The starting design was a 68-residue minibinder that laid two helices and a C-terminal loop against its target, a plasmid stabilization system protein from Cyanophyceae, or possibly one domain of it.

Target sequence: MYSIRLLAAVYDERKVLPGNVRQRMKNLIESLAQAPRPHNSIELNLEGVDIDWEIRRIRLGGWRVIYAIDEEFQQVAVLGIRKRPPYDYEDISDLLANLE

Starting design: MSEEERRAALEDARLKSMANRLFRLIDEIESSPNASPARRREARELLNEYLRFARQRGAIHDARNWDQ

Backbone model:
């Protein structure tokens, strides 16, 4: 079981989430405590010698959650909730389905 | 504004600046599969610095506070 922590910026970012996305995002984030690497997440490819934090991204509608895992202390730090940029969509159909 | 309030505001601004820089680097890396190893190292270093500074500032909160 991982502890889930939120960076302060996430509190501001949650305020702009539309409709029921805020609750769905909360449920998604809470689920990381039991499974921090769900199948719909990807690891972001960062380089360097200090690799204490594995950074991953999950998509939820037109939004994405970026978070870091500290396996030694079994902690997840949610770094931000950001809109998916245009390059993050596979095609126009994907984009249109997520414009909401 | 007290000196403590001014310092806290500056530190909060620094955290926001670091977060914005980090997410710009992440977007650069994700938008370009050929992003250089140097840019990927820069993003790693910034991630580590950001998390270290946020811990020192007490700016990492329990997720149970989501509704507050």
């Amino acid at each position: 079981m991982y502890s889930i922590r939120l960076l302060a910026a996430v509190y501001d970012e949650r305020k702009v989430l539309p409709g029921n996305v805020r609750q769905r995002m909360k449920n998604l984030i809470e689920s990381l405590a039991q499974a921090p690497r769900p199948h719909n997440s990807i690891e972001l490819n960062l380089e360097g010698v200090d690799i204490d934090w594995e950074i991953r991204r999950i998509r939820l509608g037109g939004w994405r959650v970026i978070y870091a895992i500290d396996e030694e202390f079994q902690q997840v730090a949610v770094l931000g909730i950001r809109k998916r940029p245009p390059y993050d969509y596979e095609d126009i159909s994907d984009l249109l389905a997520n414009l909401e | 504004m007290s000196e403590e309030e001014r310092r806290a505001a500056l530190e909060d601004a620094r955290l926001k600046s670091m977060a914005n820089r980090l997410f710009r680097l992440i977007d650069e890396i994700e938008s370009s599969p050929n992003a250089s190893p140097a840019r990927r190292r820069e993003a790693r270093e910034l991630l580590n610095e950001y998390l270290r500074f946020a811990r020192q500032r007490g700016a990492i909160h329990d997720a149970r506070n989501w509704d507050q």

The first helix set Phe23 and Ile26 against target Ile66, with Asp27 and Glu30 facing target arginines. The second followed the target loop around Leu46 towards Trp53 and Leu79. The binder's tail hydrogen-bonded along the backbone of target Ile4, Leu6 and Ala8, then placed Trp66 between target helices. Every structure and every judgement of binding here was computed, and none was measured. Each candidate carried substitutions in the binder and was compared with the incumbent, the best design up to that point.

The first candidate changed isoleucine 29 to valine, arginine 44 to isoleucine and alanine 59 to phenylalanine, and predicted affinity fell sharply. Ile44 could not make the arginine's hydrogen bond to the backbone of target Trp53. Phe59 found contacts around target Leu7 but lost the backbone bond to Ala8, perhaps loosening the tail.

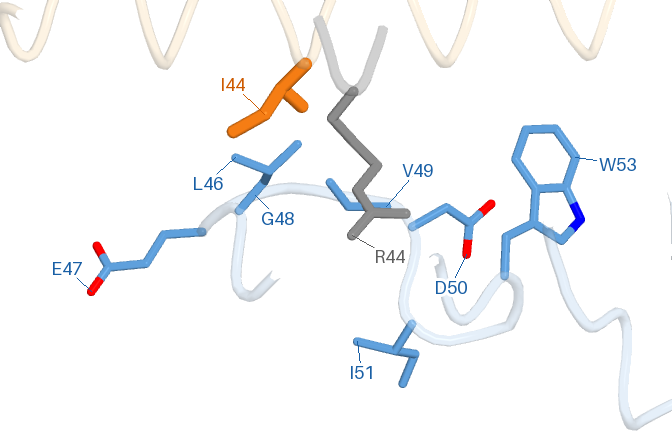
Binder arginine 44 to isoleucine near target Leu46, Glu47 and Trp53, with the old side chain gray, the new one orange and target residues blue. In every panel, a dashed line is a polar contact in that particular model; the description keeps to bonds found in a majority of the models.

Changing asparagine 48 to aspartate, alanine 59 to glycine and aspartate 67 to methionine was predicted to be very harmful. Each removed a polar link to the target: the hydrogen bonds to the backbones of Asp50 and Ala8, and the salt bridge with Lys26, respectively.

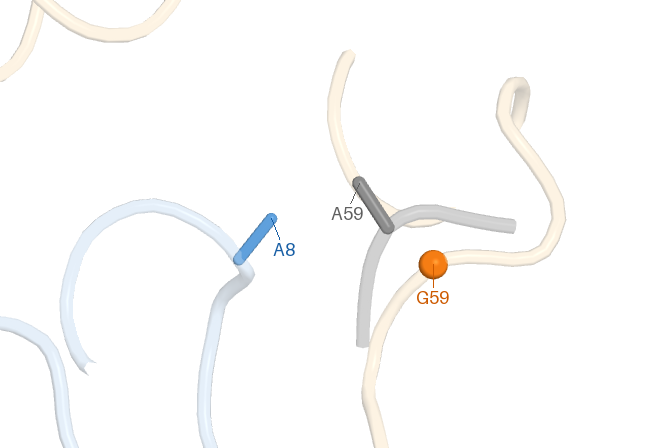
Binder alanine 59 to glycine beside target Ala8.

With isoleucine 29 to threonine, leucine 51 to methionine and arginine 55 to leucine, the design ranked lower. Met51 traded target Leu79 for Leu7, while Leu55 gave up the arginine's contact with target Trp53 and its hydrogen bond to Gln75.

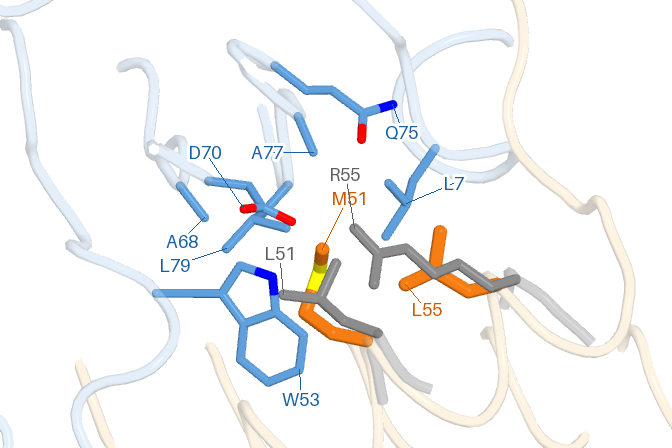
Binder leucine 51 to methionine and arginine 55 to leucine near target Leu7, Trp53 and Gln75.

Isoleucine 26 to lysine, glutamate 30 to aspartate and tyrosine 50 to phenylalanine together left predicted binding greatly reduced. No reliable placement emerged, so new contacts could not be read. One possible cause was the charge introduced where Ile26 had met the hydrophobic target residues Leu44 and Ile66.

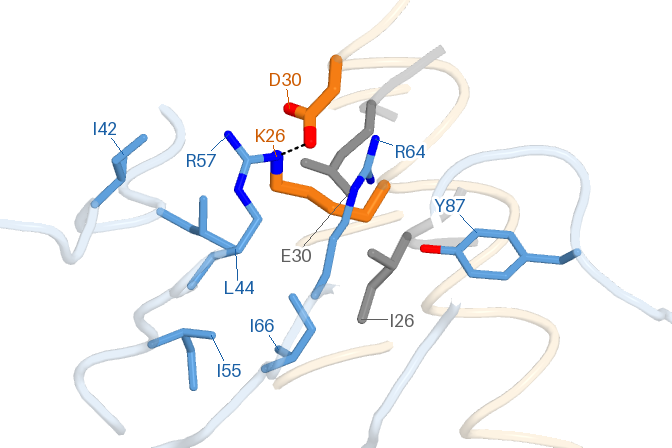
Binder glutamate 30 to aspartate and isoleucine 26 to lysine near target Leu44, Arg57, Arg64 and Ile66.

Combining glutamate 30 to tyrosine, tyrosine 50 to alanine and tryptophan 66 to leucine also ranked far lower, again with an uncertain pose. Tyrosine could not replace the salt bridges to target Arg57 and Arg64, and leucine presumably filled less of the pocket around target Met25 and Ile29.

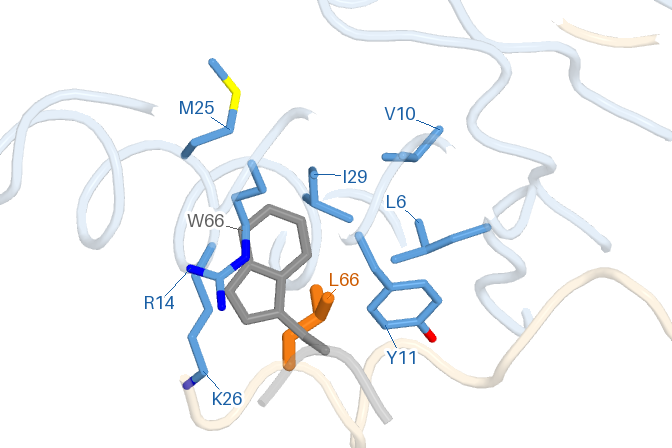
Binder tryptophan 66 to leucine among target Arg14, Met25, Lys26 and Ile29.

When glutamate 30 to aspartate came with arginine 64 to serine and asparagine 65 to valine, predicted affinity rose, and all three were carried forward. The shorter acid kept its salt bridges to target Arg57 and Arg64, although it approached the like-charged Asp88. Val65 still met target Tyr11, and Ser64 had no consistent partner. The contacts did not clearly explain the gain.

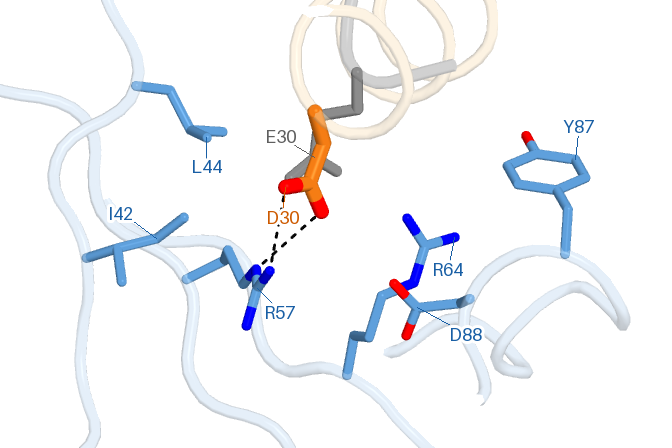
Binder glutamate 30 to aspartate near target Arg57, Arg64 and Asp88.

Aspartate 27 to phenylalanine with arginine 44 to proline was predicted to be harmful. Phe27 exchanged a salt bridge to target Arg64 for nonionic contacts. Pro44 retained only target Leu46 and may have strained the second helix.

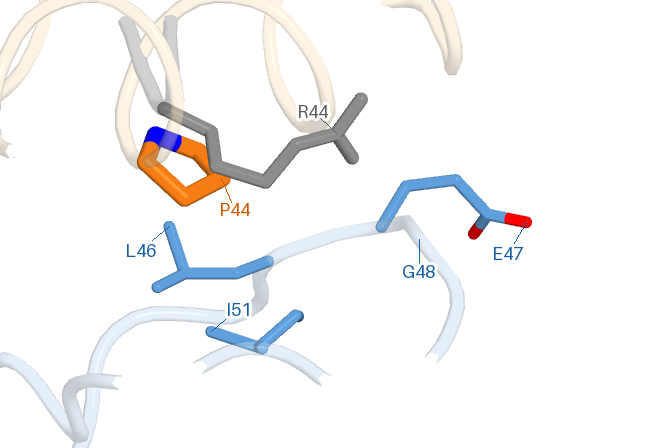
Binder arginine 44 to proline near target Leu46, Glu47 and Ile51.

Phenylalanine 23 to methionine with arginine 44 to glycine improved predicted binding, giving a new incumbent. Flexible Met23 stayed against target Ile66, Leu79 and Arg82, while Gly44 only grazed the target. Binder Asp27 gained a salt bridge to target Arg82, which may have contributed.

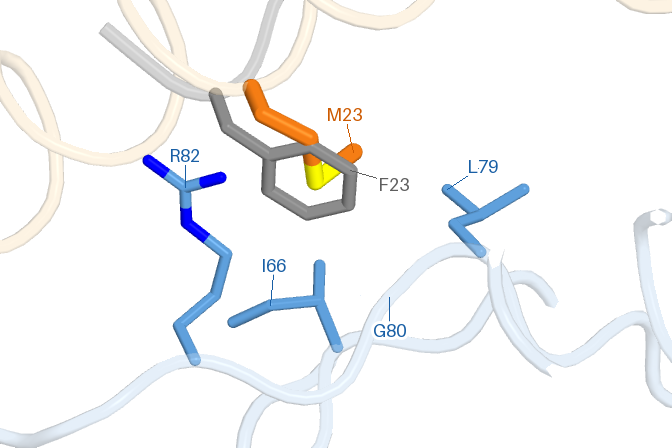
Binder phenylalanine 23 to methionine near target Ile66, Leu79 and Arg82.

Predicted affinity was much lower after aspartate 27 to arginine, leucine 51 to alanine and alanine 59 to serine. Arg27 paired with target Asp88 but brought positive charge beside Arg64 and Arg82, where repulsion was likely. Ala51 no longer reached target Leu7, whereas Ser59 preserved its backbone bond.

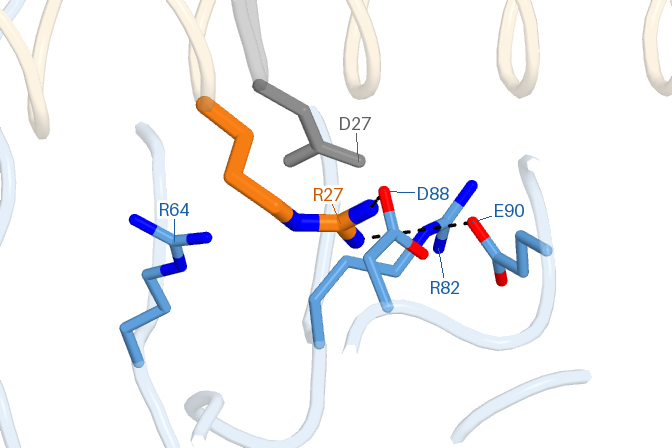
Binder aspartate 27 to arginine near target Arg64, Arg82 and Asp88.

The next candidate reverted aspartate 30 to glutamate and glycine 44 to arginine, added alanine 63 to serine, and ranked far lower. The contacts offered no explanation, since Glu30 kept the salt bridges, Arg44 engaged more of the target loop, and Ser63 still bonded to target Ile4.

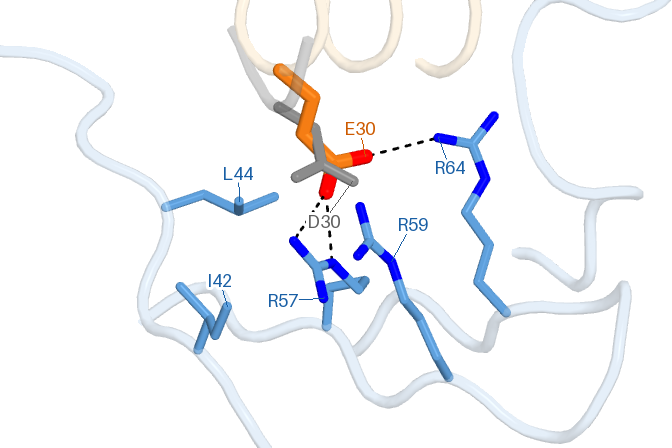
Binder aspartate 30 to glutamate near target Leu44, Arg57 and Arg64.

Aspartate 27 to glutamate, arginine 40 to lysine and alanine 59 to threonine caused a steep fall in predicted affinity. Although charge was conserved, Glu27 lost the salt bridges to target Arg64 and Arg82, and Lys40 lost the hydrogen bond to the backbone of target Asn45. Side-chain geometry therefore seemed to matter as well.

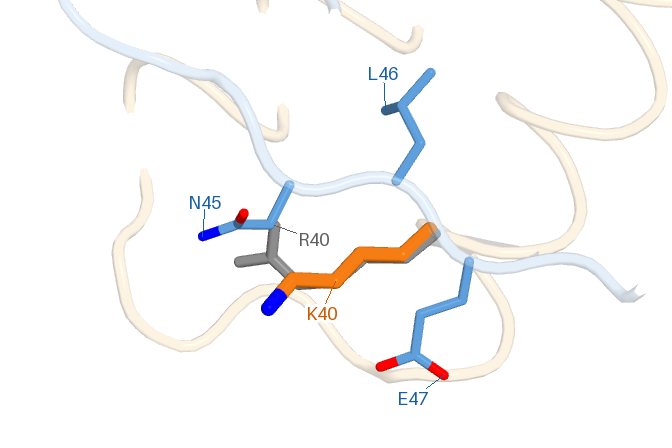
Binder arginine 40 to lysine beside target Asn45, Leu46 and Glu47.

Alanine 19 to serine, asparagine 48 to leucine and alanine 63 to methionine were jointly predicted to be helpful, and this candidate became the incumbent. Met63 gave up a backbone bond to target Ile4 but extended across Ile4, Leu6, Ile29 and Glu30, plausibly burying more hydrophobic surface. Ser19 and Leu48 made only glancing contact, so Met63 was the likeliest contributor, though it was not tested alone.

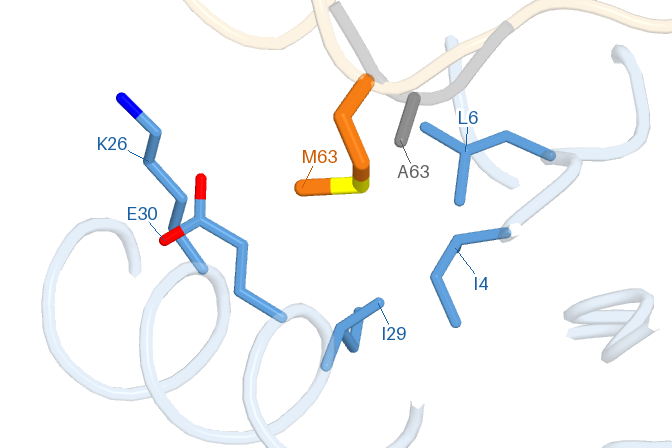
Binder alanine 63 to methionine near target Ile4, Leu6, Ile29 and Glu30.

For leucine 47 to tyrosine, tyrosine 50 to methionine and glutamine 68 to glutamate, predicted binding was strongly reduced. Tyr47 additionally reached target Trp53 and Ala68, Met50 kept target Leu7, and Glu68 gained a hydrogen bond to target Tyr11. These contacts did not account for the loss, although a bulky, polar-tipped ring may have suited the hydrophobic patch poorly.

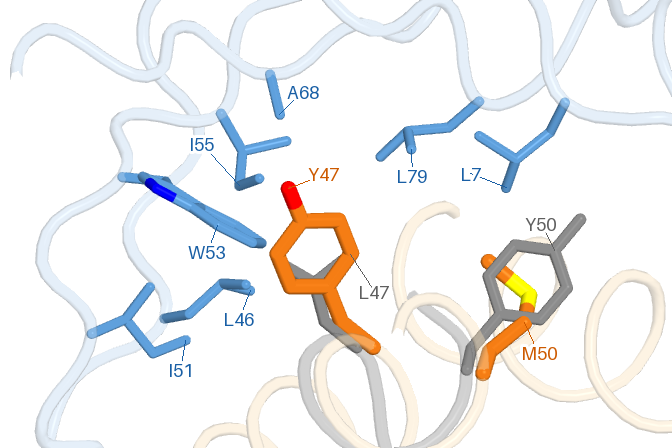
Binder leucine 47 to tyrosine and tyrosine 50 to methionine near target Leu7, Trp53, Ile55 and Leu79.

Serine 31 to arginine, arginine 55 to glutamate and histidine 61 to tyrosine left predicted binding essentially unchanged, and the incumbent stood. Glu55 formed a salt bridge with target Arg5, and Tyr61 added contact with target Ala8. Arg31 lost target Tyr87, so gains and losses may have cancelled.

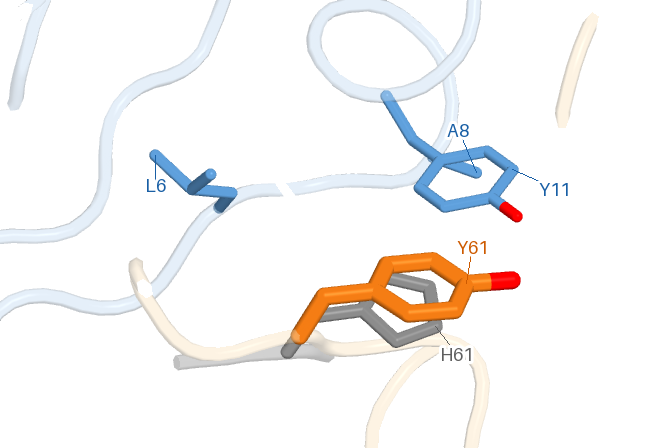
Binder histidine 61 to tyrosine near target Leu6, Ala8 and Tyr11.

With methionine 23 to isoleucine and isoleucine 26 to glutamine, predicted affinity was far lower. Both positions lost target Ile66, and Ile23 also lost target Leu79. A branched side chain at one position and a polar one at the other apparently covered this hydrophobic surface less well.

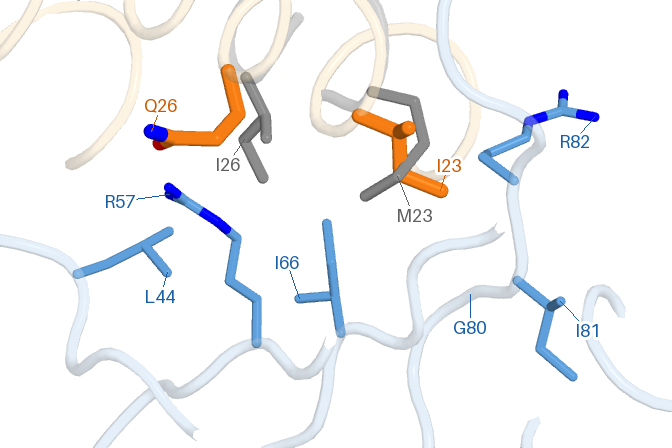
Binder methionine 23 to isoleucine and isoleucine 26 to glutamine near target Leu44, Ile66 and Arg82, with the old binder laid onto the new pose.

A candidate bearing isoleucine 29 to leucine, arginine 40 to aspartate and leucine 51 to phenylalanine ranked much lower. Leu29 reached target Leu44, and Phe51 spread onto target Ala68, Ala77 and Leu79. Asp40, however, lost the bond to target Asn45 and placed an acid near Glu47, which may have outweighed the added packing.

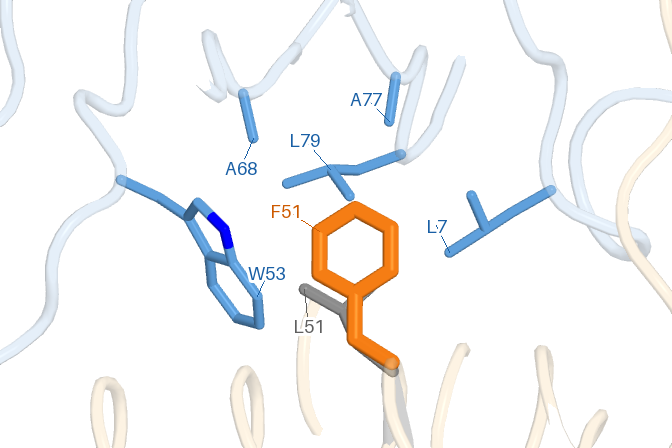
Binder leucine 51 to phenylalanine among target Leu7, Trp53, Ala68, Ala77 and Leu79.

Methionine 23 to glutamine, isoleucine 26 to glutamine and aspartate 30 to asparagine were predicted to be severely harmful. The binder could not be placed with confidence. Neutral amides had replaced both the hydrophobic cover of target Ile66 and the charge facing Arg57 and Arg64, probably undermining the first helix's hold.

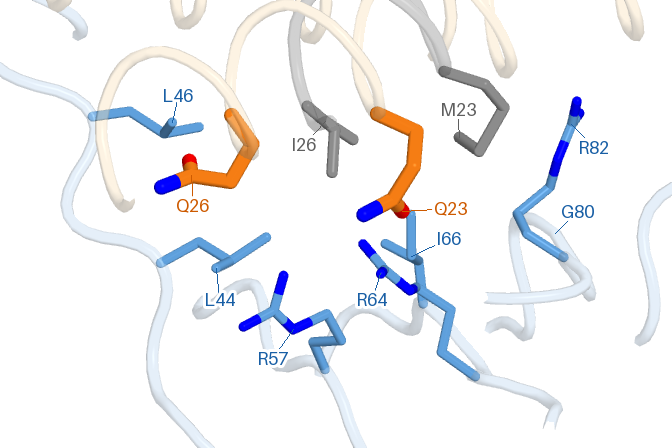
Binder methionine 23 to glutamine and isoleucine 26 to glutamine near target Leu44, Ile66 and Arg82.

Predicted affinity also fell heavily with aspartate 27 to tyrosine, aspartate 30 to leucine and methionine 63 to serine. Tyr27 met target Pro85 and Leu30 met target Ile42 and Leu44, but their salt bridges to the target's arginines were gone. Ser63 recovered the backbone bond to target Ile4 while losing Leu6, Ile29 and Glu30.

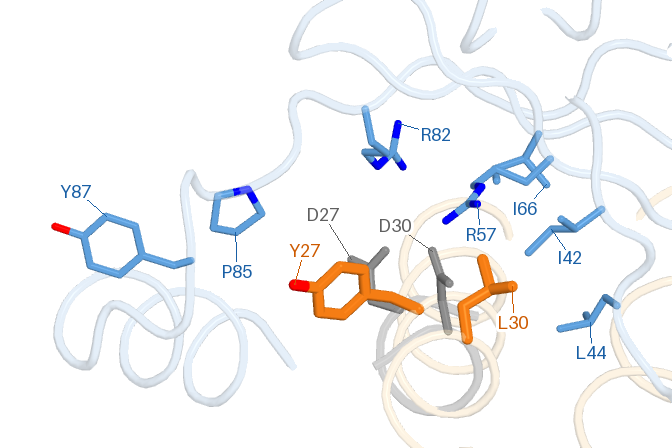
Binder aspartate 30 to leucine and aspartate 27 to tyrosine near target Leu44, Arg57, Arg82 and Pro85.

The best design overall was thus the incumbent carrying Ser19, Met23, Asp30, Gly44, Leu48, Met63, Ser64 and Val65. It ranked far higher than the start, and its interface was predicted with confidence.

Final design: MSEEERRAALEDARLKSMSNRLMRLIDEIDSSPNASPARRREAGELLLEYLRFARQRGAIHDMSVWDQ

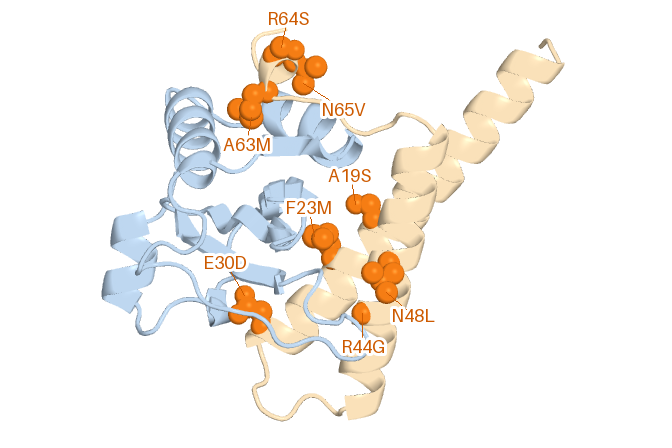
The whole final complex, with the target pale blue, the binder pale orange and side chains that differ from the start as orange spheres.

Because substitutions came in groups, the preferences at single positions remained inferences. On the first helix, the predictions favored aspartates at 27 and 30 facing target Arg57, Arg64 and Arg82, with hydrophobic Met23 and Ile26 over target Ile66. On the second, they favored Arg40 bonded to the target loop at Asn45 to Glu47, and Leu47, Tyr50 and Leu51 on the hydrophobic surface of target Leu7, Trp53, Ile55 and Leu79. Position 44 needed no side chain. In the tail, they favored Ala59 and backbone pairing with the target's first strand, a long hydrophobic residue at 63, and tryptophan at 66 between the target helices, with Asp67 beside target Lys26. They argued against removing or reversing the charge at 27 or 30, putting polar residues at 23 or 26, replacing Arg40, and adding bulk merely to gain contacts.